Designing a minibinder against a Mycobacteriales ASCH domain

The binder covers a mixed surface on an ASCH domain-containing protein from Mycobacteriales: a largely hydrophobic patch, a neighboring aromatic site and charged edges.

Target sequence: MATVTLERAAVMSIHPQYASAIMQGKKTIEFRKRRLASDISTVWVYATAPIKRIVGSFTIKSTVELTPEAMWKEYGTSGCIDEDAFFAYYQSGQTAIGLLVEEFAPLDRPVLLGEILPSGVPPQSFAYVDNYQWPAAVV

Starting binder, 83 residues: QDPIEREFTEAFFALLRALRDPDSSPEERERAAERFNRVAERYAYWYARKHGISLSEYYYYFYFGGDDDDLALAADADDDDDQ

Predicted complex (target, then binder):
């Protein structure tokens, strides 16, 4: 097996300004071009330079798939991004993917990436990892 | 490291601490958030000028740059500090 029932998570590289918006509950949707794997419900937030730490995780409430126009209409203000930037990202006729952010759980102590990813190399966008209870400081 | 980077880092972790501390009041959390937001604006301007890009390009790049398969930028490619 997959008789191994290890839970997977994604480690996602997110700029500190947007990570802070997630932390504050102001950014409740993450816009993307592609879905994450269907078994992923937890995203570890790697806050990029100058922070360069994993600061916590959020749970994906659900994934929505809409046209860019419909996504903006319903979720635009929840993404903490300018309208012009949002529509510059999606090509005409492209499907928009939204990861709805349910709850941010801060780590007791931010950790270096190498403690989660042995390579120590930040993912360009995201990478999948086994979701240990470490960091387990989240209540 | 430029002083603004240290200020950015300090403000970010102060916000994280305030959000994590169960004894922090909503007012303390809001003050930490406001402090971080002010520093983050100054950091964005500094970064954009240093790299010869517009502020709009800065926010677009850092929101979407790592997610776009055709935009092959490492998450820390612009980092002046090594880990």
């Amino acid at each position: 097996m997959a008789t191994v029932t290890l839970e997977r998570a994604a480690v996602m590289s997110i700029h500190p300004q947007y990570a802070s918006a997630i932390m504050q509950g102001k950014k409740t949707i993450e816009f993307r071009k592609r879905r994450l794997a269907s078994d992923i419900s937890t995203v570890w937030v790697y806050a990029t330079a100058p922070i360069k730490r994993i600061v916590g995780s959020f749970t994906i409430k659900s994934t929505v798939e809409l046209t860019p126009e419909a996504m903006w209409k319903e979720y635009g203000t929840s993404g903490c991004i300018d309208e012009d930037a949002f529509f510059a990202y999606y090509q005409s006729g492209q499907t928009a993917i939204g990861l709805l952010v349910e709850e941010f759980a801060p780590l007791d102590r931010p950790v270096l990436l190498g403690e989660i990813l042995p390579s120590g190399v930040p993912p360009q966008s995201f990478a999948y990892v086994d979701n240990y209870q470490w960091p387990a400081a989240v209540v | 490291q430029d002083p603004i980077e240290r200020e950015f880092t300090e403000a970010f972790f102060a916000l994280l601490r305030a959000l994590r501390d169960p004894d922090s009041s909503p007012e303390e959390r809001e003050r930490a958030a406001e402090r971080f937001n002010r520093v983050a604006e100054r950091y964005a301007y500094w970064y954009a000028r240093k790299h010869g890009i517009s502020l709009s390009e800065y926010y677009y790049y850092f929101y979407f740059g790592g997610d776009d398969d055709d935009l092959a930028l490492a998450a820390d490619a612009d980092d002046d500090d090594d880990q």

Binder helix 1 lies across target P16, M23, P50, I51 and V55, with helix 2 beside Q17. Helix 3 reaches target Y18, I81 and Y89, and an acidic tail follows. All structures and outcomes here come from computer prediction, not from measurement. Mutations are always in the binder, and each candidate is built on the baseline, the best design so far.

Candidate 1 combines F13L, Y60K, F62M and A72F. F13 rests on target I51 and P110, Y60 on A85, A88 and Y89, and F62 on H15, while A72 grazes Q124. One would expect this variant to bind about as tightly as the baseline, which stands. M62 still meets target H15, but L13 only brushes P110 and K60 keeps just A88, suggesting that these aromatic rings are dispensable.

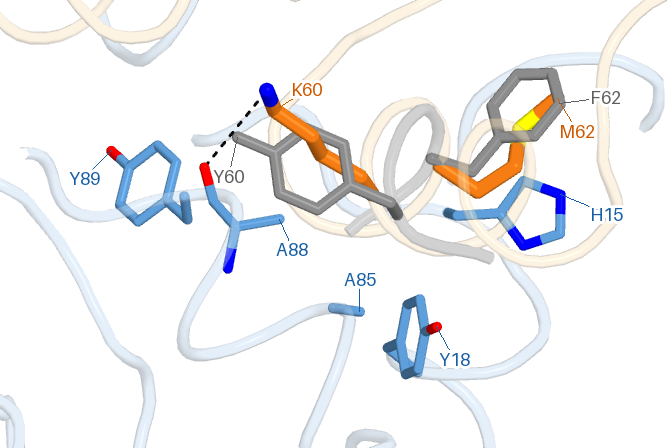
Y60K and F62M near target H15, Y18, A85, A88 and Y89, with old side chains gray, new ones orange and target residues blue. Here and below, any dashes link polar atoms that lie close in one sampled model; some don't hold up in repeat predictions, and the text doesn't count them.

Candidate 2 carries A72I and D79K. A72 skims target Q124, and D79 lies against A49 and forms a salt bridge with K52. Predicted engagement is comparable, so the baseline stays. Neither new residue holds a steady contact. The bridge probably contributes little, as is common for exposed charge pairs competing with water.

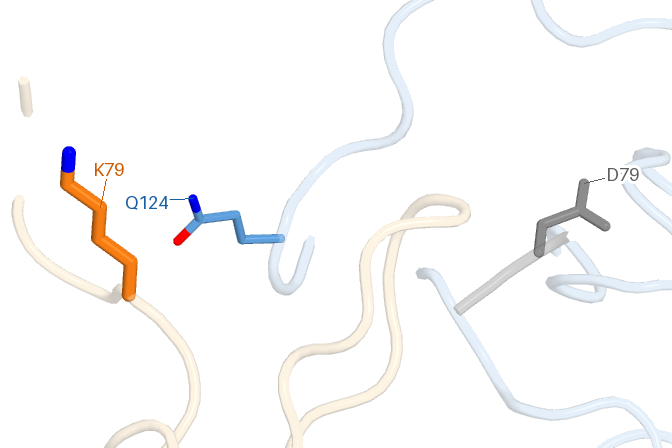
D79K near target Q124, with the old binder overlaid on the new pose.

Candidate 3 introduces Y58L and D67L. Y58 hydrogen-bonds to target H15, while D67 pairs with R32 and hydrogen-bonds to Y89. In the modelled complex, the variant binds about as favorably as the baseline, which is retained. Both leucines lose steady contact, and binder F62 picks up target Y18. The lost polar links seem nonessential.

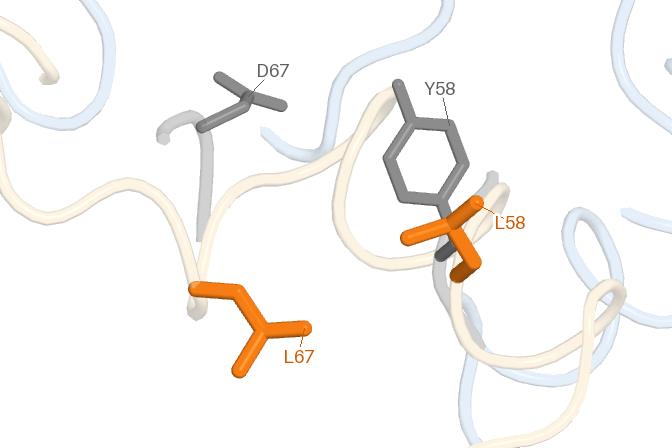
D67L and Y58L, with the old binder overlaid on the new pose and no target residue close enough to draw.

Candidate 4 makes E5K and D67E. E5 lightly touches target P50, and D67 links to R32 and Y89. The pair appears to have little effect on predicted binding and is not kept. K5 has no steady partner. The longer E67 preserves both links and adds a hydrogen bond to target S125, so extra contacts need not bring a gain.

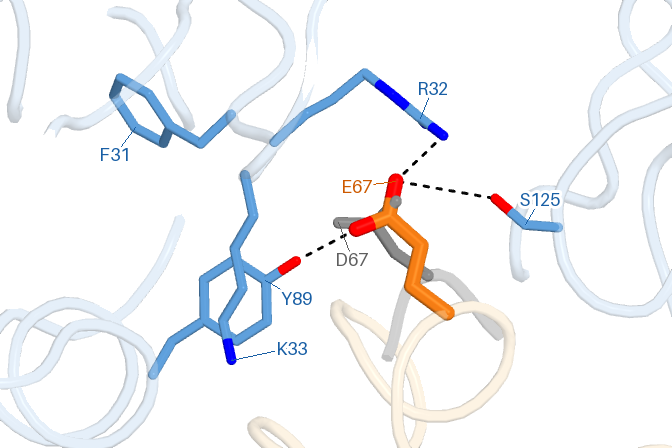
D67E with target F31, R32, K33, Y89 and S125.

Candidate 5 combines L19W, Y43F, A44E and D68E. L19 sits on target M23, Y43 sits on P50, and D68 pairs with K33; A44 has no steady partner. The model makes this likely a poorer binder, and the baseline stays. W19 extends to target Q24, F43 keeps P50, E44 hydrogen-bonds to Q17 and E68 loses its bridge. Added bulk at 19 or 44 may fit poorly, but the contacts reveal no clear cause.

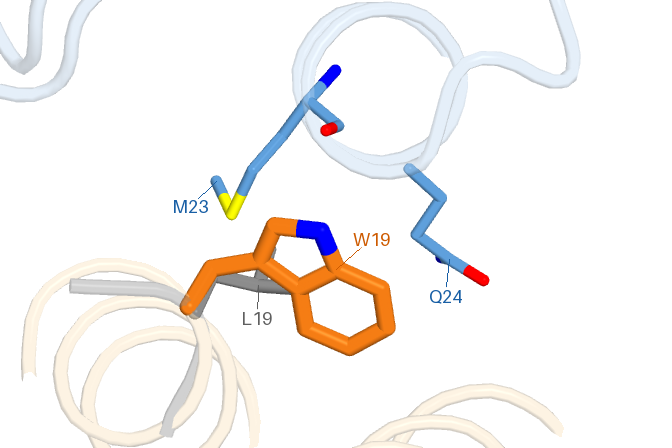
L19W with target M23 and Q24.

Candidate 6 carries L15F and A40G. L15 lies against target M23 and Q24, and A40 against Q17. These mutations are predicted to leave the binder better able to bind, and both enter the baseline. F15 covers the same residues with a broader side chain, and the G40 backbone hydrogen-bonds to target Q17. Binder F36 gains target P16, and binder N37 bonds to Q24. Removing a methyl may let helix 2 settle closer, though neither mutation is tested alone.

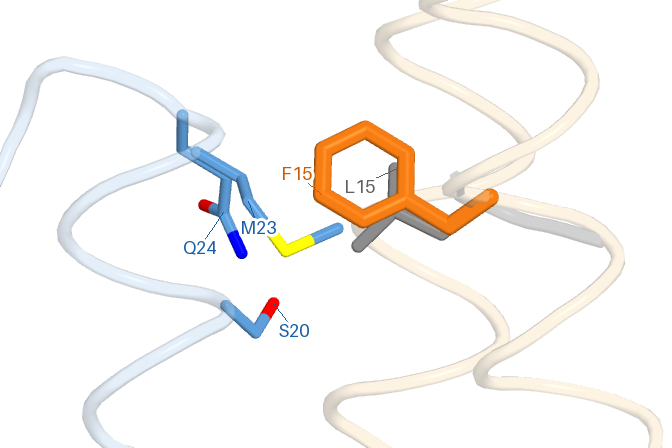
L15F with target S20, M23 and Q24.

Candidate 7 introduces Y59R and Y63A. The Y59 backbone bonds to target Y18. Y63 nestles among Y18, K27, F31 and I81, hydrogen-bonding to K27 and the G79 backbone. One would expect roughly unchanged affinity, and the baseline holds. In a shifted pose, A63 keeps only target Y18 and I81, while R59 retains the backbone bond and pairs with D82. That new salt bridge may offset the missing ring.

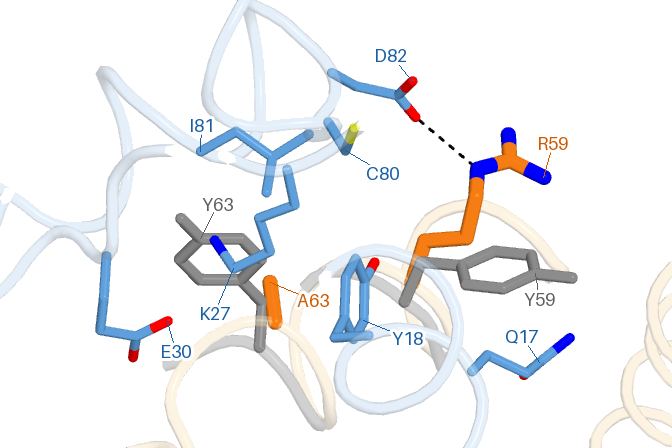
Y63A and Y59R with target Q17, Y18, K27, E30, C80, I81 and D82.

Candidate 8 makes E5D, L16Q, D67N and D68N. E5 grazes target P50, L16 rests on M23 and V55, D67 links to R32, K33 and Y89, and D68 pairs with K33. Predicted engagement is sharply reduced, so the set is dropped. The binder shifts, D5 meets target P50, and the asparagines make only glancing contacts. Q16 bonds to the target V55 backbone but gives up leucine's packing. A polar amide on this hydrophobic patch is a plausible cause, perhaps compounded by losing both salt bridges.

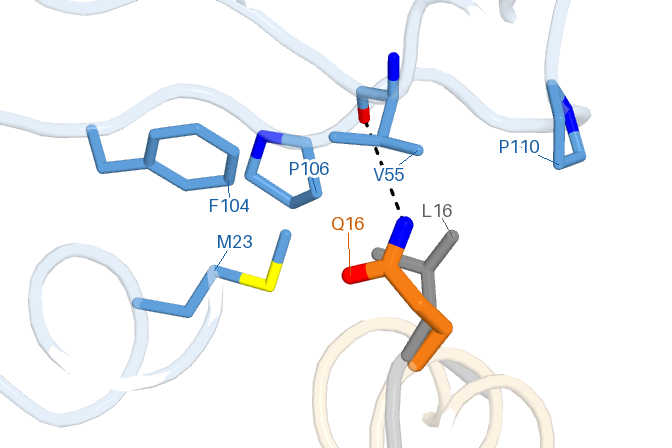
L16Q with target M23, V55, F104, P106 and P110.

Candidate 9 combines F13L, R20H, D68W and D76M. F13 touches target I51 and P110, R20 bonds to the backbone and side chain of D108, D68 pairs with K33, and D76 touches A49. As modelled, the variant binds about as favorably as the baseline, which remains. L13 barely reaches target P110, and W68 and M76 have no steady partners. H20 lies along target P106, L107 and D108, and binder L16 gains F104 and P106. Packing may substitute for charge pairing at this edge.

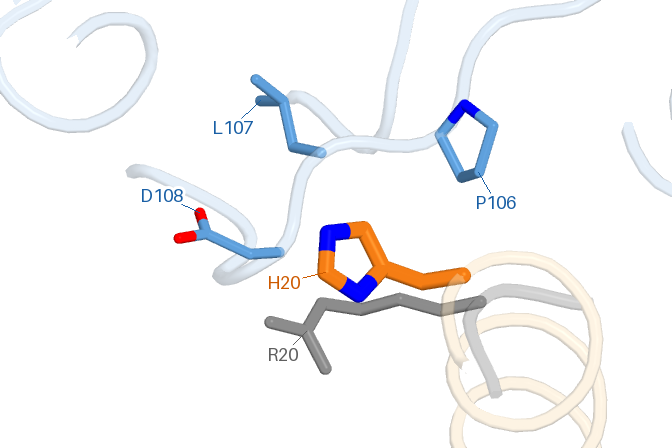
R20H with target P106, L107 and D108.

Candidate 10 carries F8V, F13W, F15R and A44L. F8 spans target P16, Q17, P50 and I51; F13 touches I51 and P110; F15 covers M23 and Q24; and A44 brushes Q17. The set appears to impair predicted binding and is discarded. The pose moves, W13 adds target R53 and V55, R15 bonds to S20, and L44 still just brushes Q17. V8 keeps only P50, and binder N37 loses its bond to target Q24. Removing the rings at 8 and 15 may cost more than the additions return.

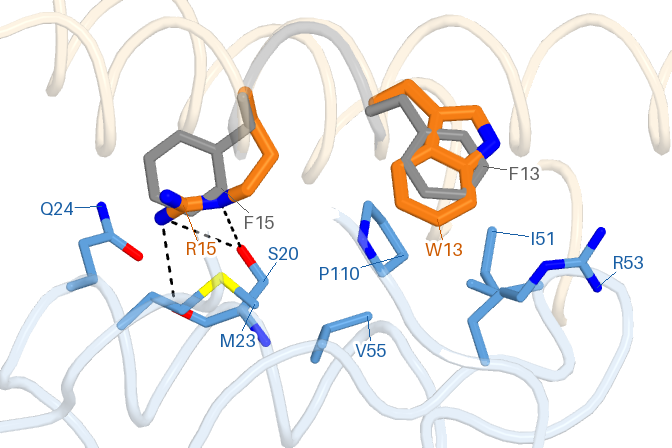
F13W and F15R with target S20, M23, Q24, I51, R53, V55 and P110.

Candidate 11 introduces E5D, Y59L, Y63R and D67K. E5 skims target P50, Y59 bonds to Y18, Y63 fills the site between Y18, K27, F31 and I81, and D67 links to R32, K33 and Y89. The prediction is a poorer binder, leaving the baseline in place. As the pose shifts, D5 meets target P50, R63 keeps only Y18 and I81, L59 loses the backbone bond and K67 disengages. Unlike in candidate 7, position 59 offers nothing to offset the lost Y63 ring, which may explain the difference.

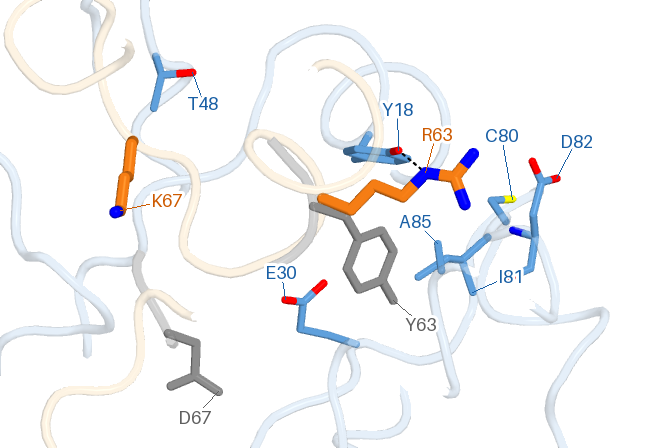
Y63R and D67K with target Y18, E30, T48, C80, I81, D82 and A85.

Candidate 12 makes R20I, A33N, Y43L and G66T. R20 pairs with target D108, A33 touches Q24, Y43 rests on P50, and G66 grazes Q124 and S125. The variant is predicted to be far less able to bind and is set aside. I20 meets target P106, N33 bonds to S20 and Q24, L43 barely reaches P50, and T66 touches S13. The pose shifts, and binder F8, F12 and N37 lose contacts. Since candidate 9 tolerates losing R20, disturbed seating of the helices is a likelier explanation than the missing bridge.

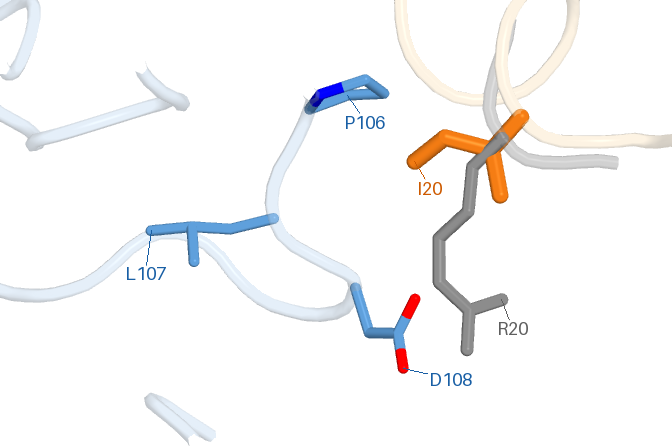
R20I with target P106, L107 and D108.

Candidate 13 combines F8R, N37H, F64Y and D68A. F8 spans target P16, Q17, P50 and I51, N37 bonds to Q24, F64 sits against I81, F86 and Y89, and D68 pairs with K33. One would expect far weaker binding, so the baseline stands. The model cannot place this variant reliably, so its contacts are unknown. Putting a charge in F8's largely nonpolar seat is one suspect among several.

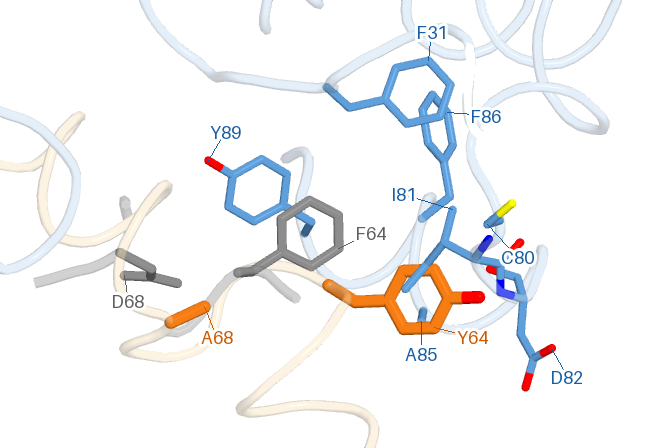
F64Y and D68A overlaid on the earlier design's pose, with target F31, C80, I81, D82, A85, F86 and Y89.

Candidate 14 carries Y60N and D68R. Y60 lies on target A85, A88 and Y89, and D68 pairs with K33. Predicted engagement is comparable, and neither mutation is adopted. In a shifted pose, N60 keeps only target A85, and R68 brushes Q124. Again, neither the ring at 60 nor the acid at 68 seems necessary.

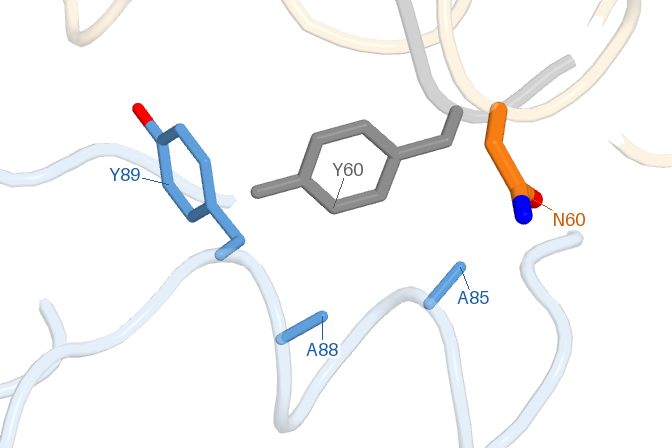
Y60N with target A85, A88 and Y89.

Candidate 15 introduces F8S, F12Y, F15Y and F64W. F8 spans target P16, Q17, P50 and I51; F12 sits among P16, M23, A47, I51 and V55; F15 covers M23 and Q24; and F64 meets I81, F86 and Y89. The modelled variant binds far less favorably and is dropped. S8 hardly reaches the target, Y15 loses Q24, and W64 trades F86 for a bond to the F31 backbone. Binder N37 and G40 lose their hydrogen bonds. Y12 keeps its neighbors, but burying its hydroxyl may add to the cost of losing F8.

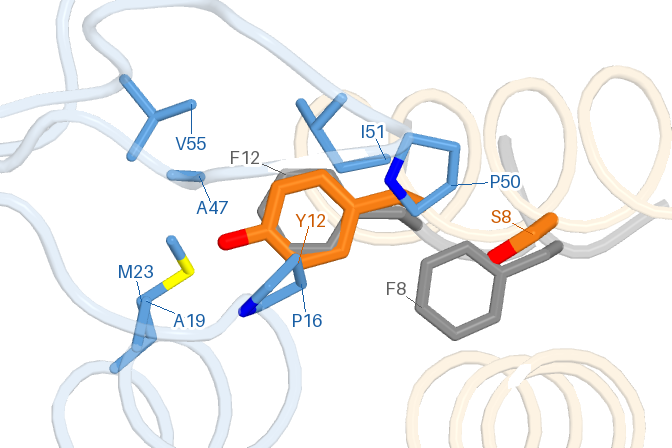
F12Y and F8S with target P16, A19, M23, A47, P50, I51 and V55.

Candidate 16 makes E5V, R20A, Y60Q and A72P. E5 grazes target P50, R20 pairs with D108, and Y60 lies on A85, A88 and Y89; A72 has no steady partner. The set appears to improve predicted binding and becomes the baseline. V5 packs against target P50, A20 meets P106, Q60 keeps A85, and P72 has no steady contact. The pose shifts, bringing binder L16 onto target P106 and P110, and L19 onto P106. A small residue at 20 may let helix 1 approach these prolines, though no mutation can be credited alone.

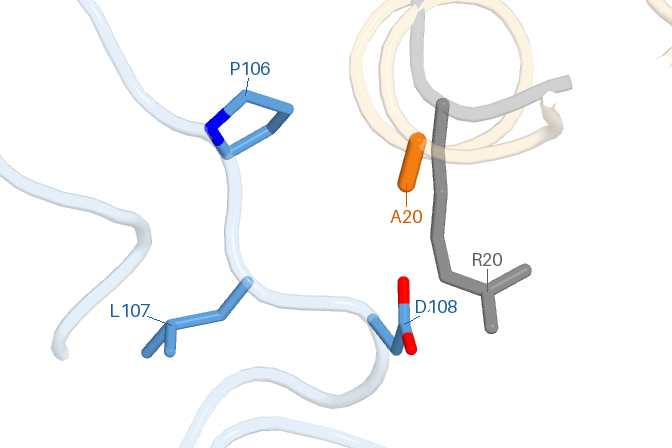
R20A with target P106, L107 and D108.

Candidate 16 is the best design overall, with a confidently modelled interface and better predicted binding than the start. It carries E5V, L15F, R20A, A40G, Y60Q and A72P.

Final sequence: QDPIVREFTEAFFAFLRALADPDSSPEERERAAERFNRVGERYAYWYARKHGISLSEYYQYFYFGGDDDDLPLAADADDDDDQ

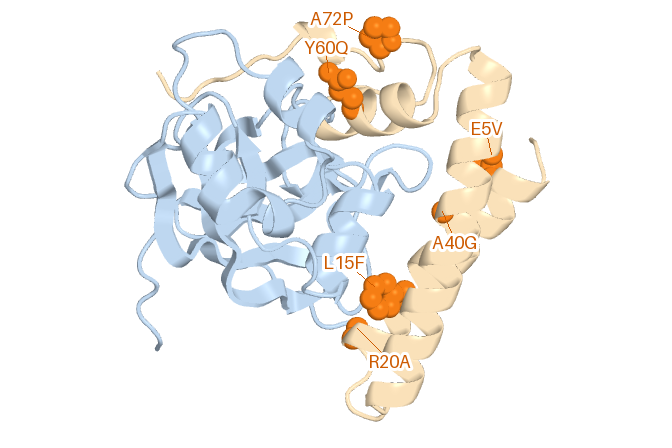
The final complex, with the target pale blue, the binder pale orange and side chains that differ from the start as orange spheres.

For this target, the predictions favor a nonpolar face on binder helix 1: phenylalanines at 8, 12 and 15 and leucines at 16 and 19, covering target P16, M23, P50, I51, V55 and P106. Valine at 5 and alanine at 20 suit its ends. On helix 2, they favor G40 against target Q17, N37 bonding to Q24 and Y43 on P50. On helix 3, F64 and Y63 cover target I81, although Y63 can become alanine alongside Y59R. Binder positions 60 and 72 are permissive, and individual salt bridges from the tail seem expendable.

The predictions argue against replacing F8 with small or charged residues, adding polar groups at 12, 15 or 16, and enlarging 44 or 64. Each warning comes from combined mutations, so it marks a risk without isolating a cause.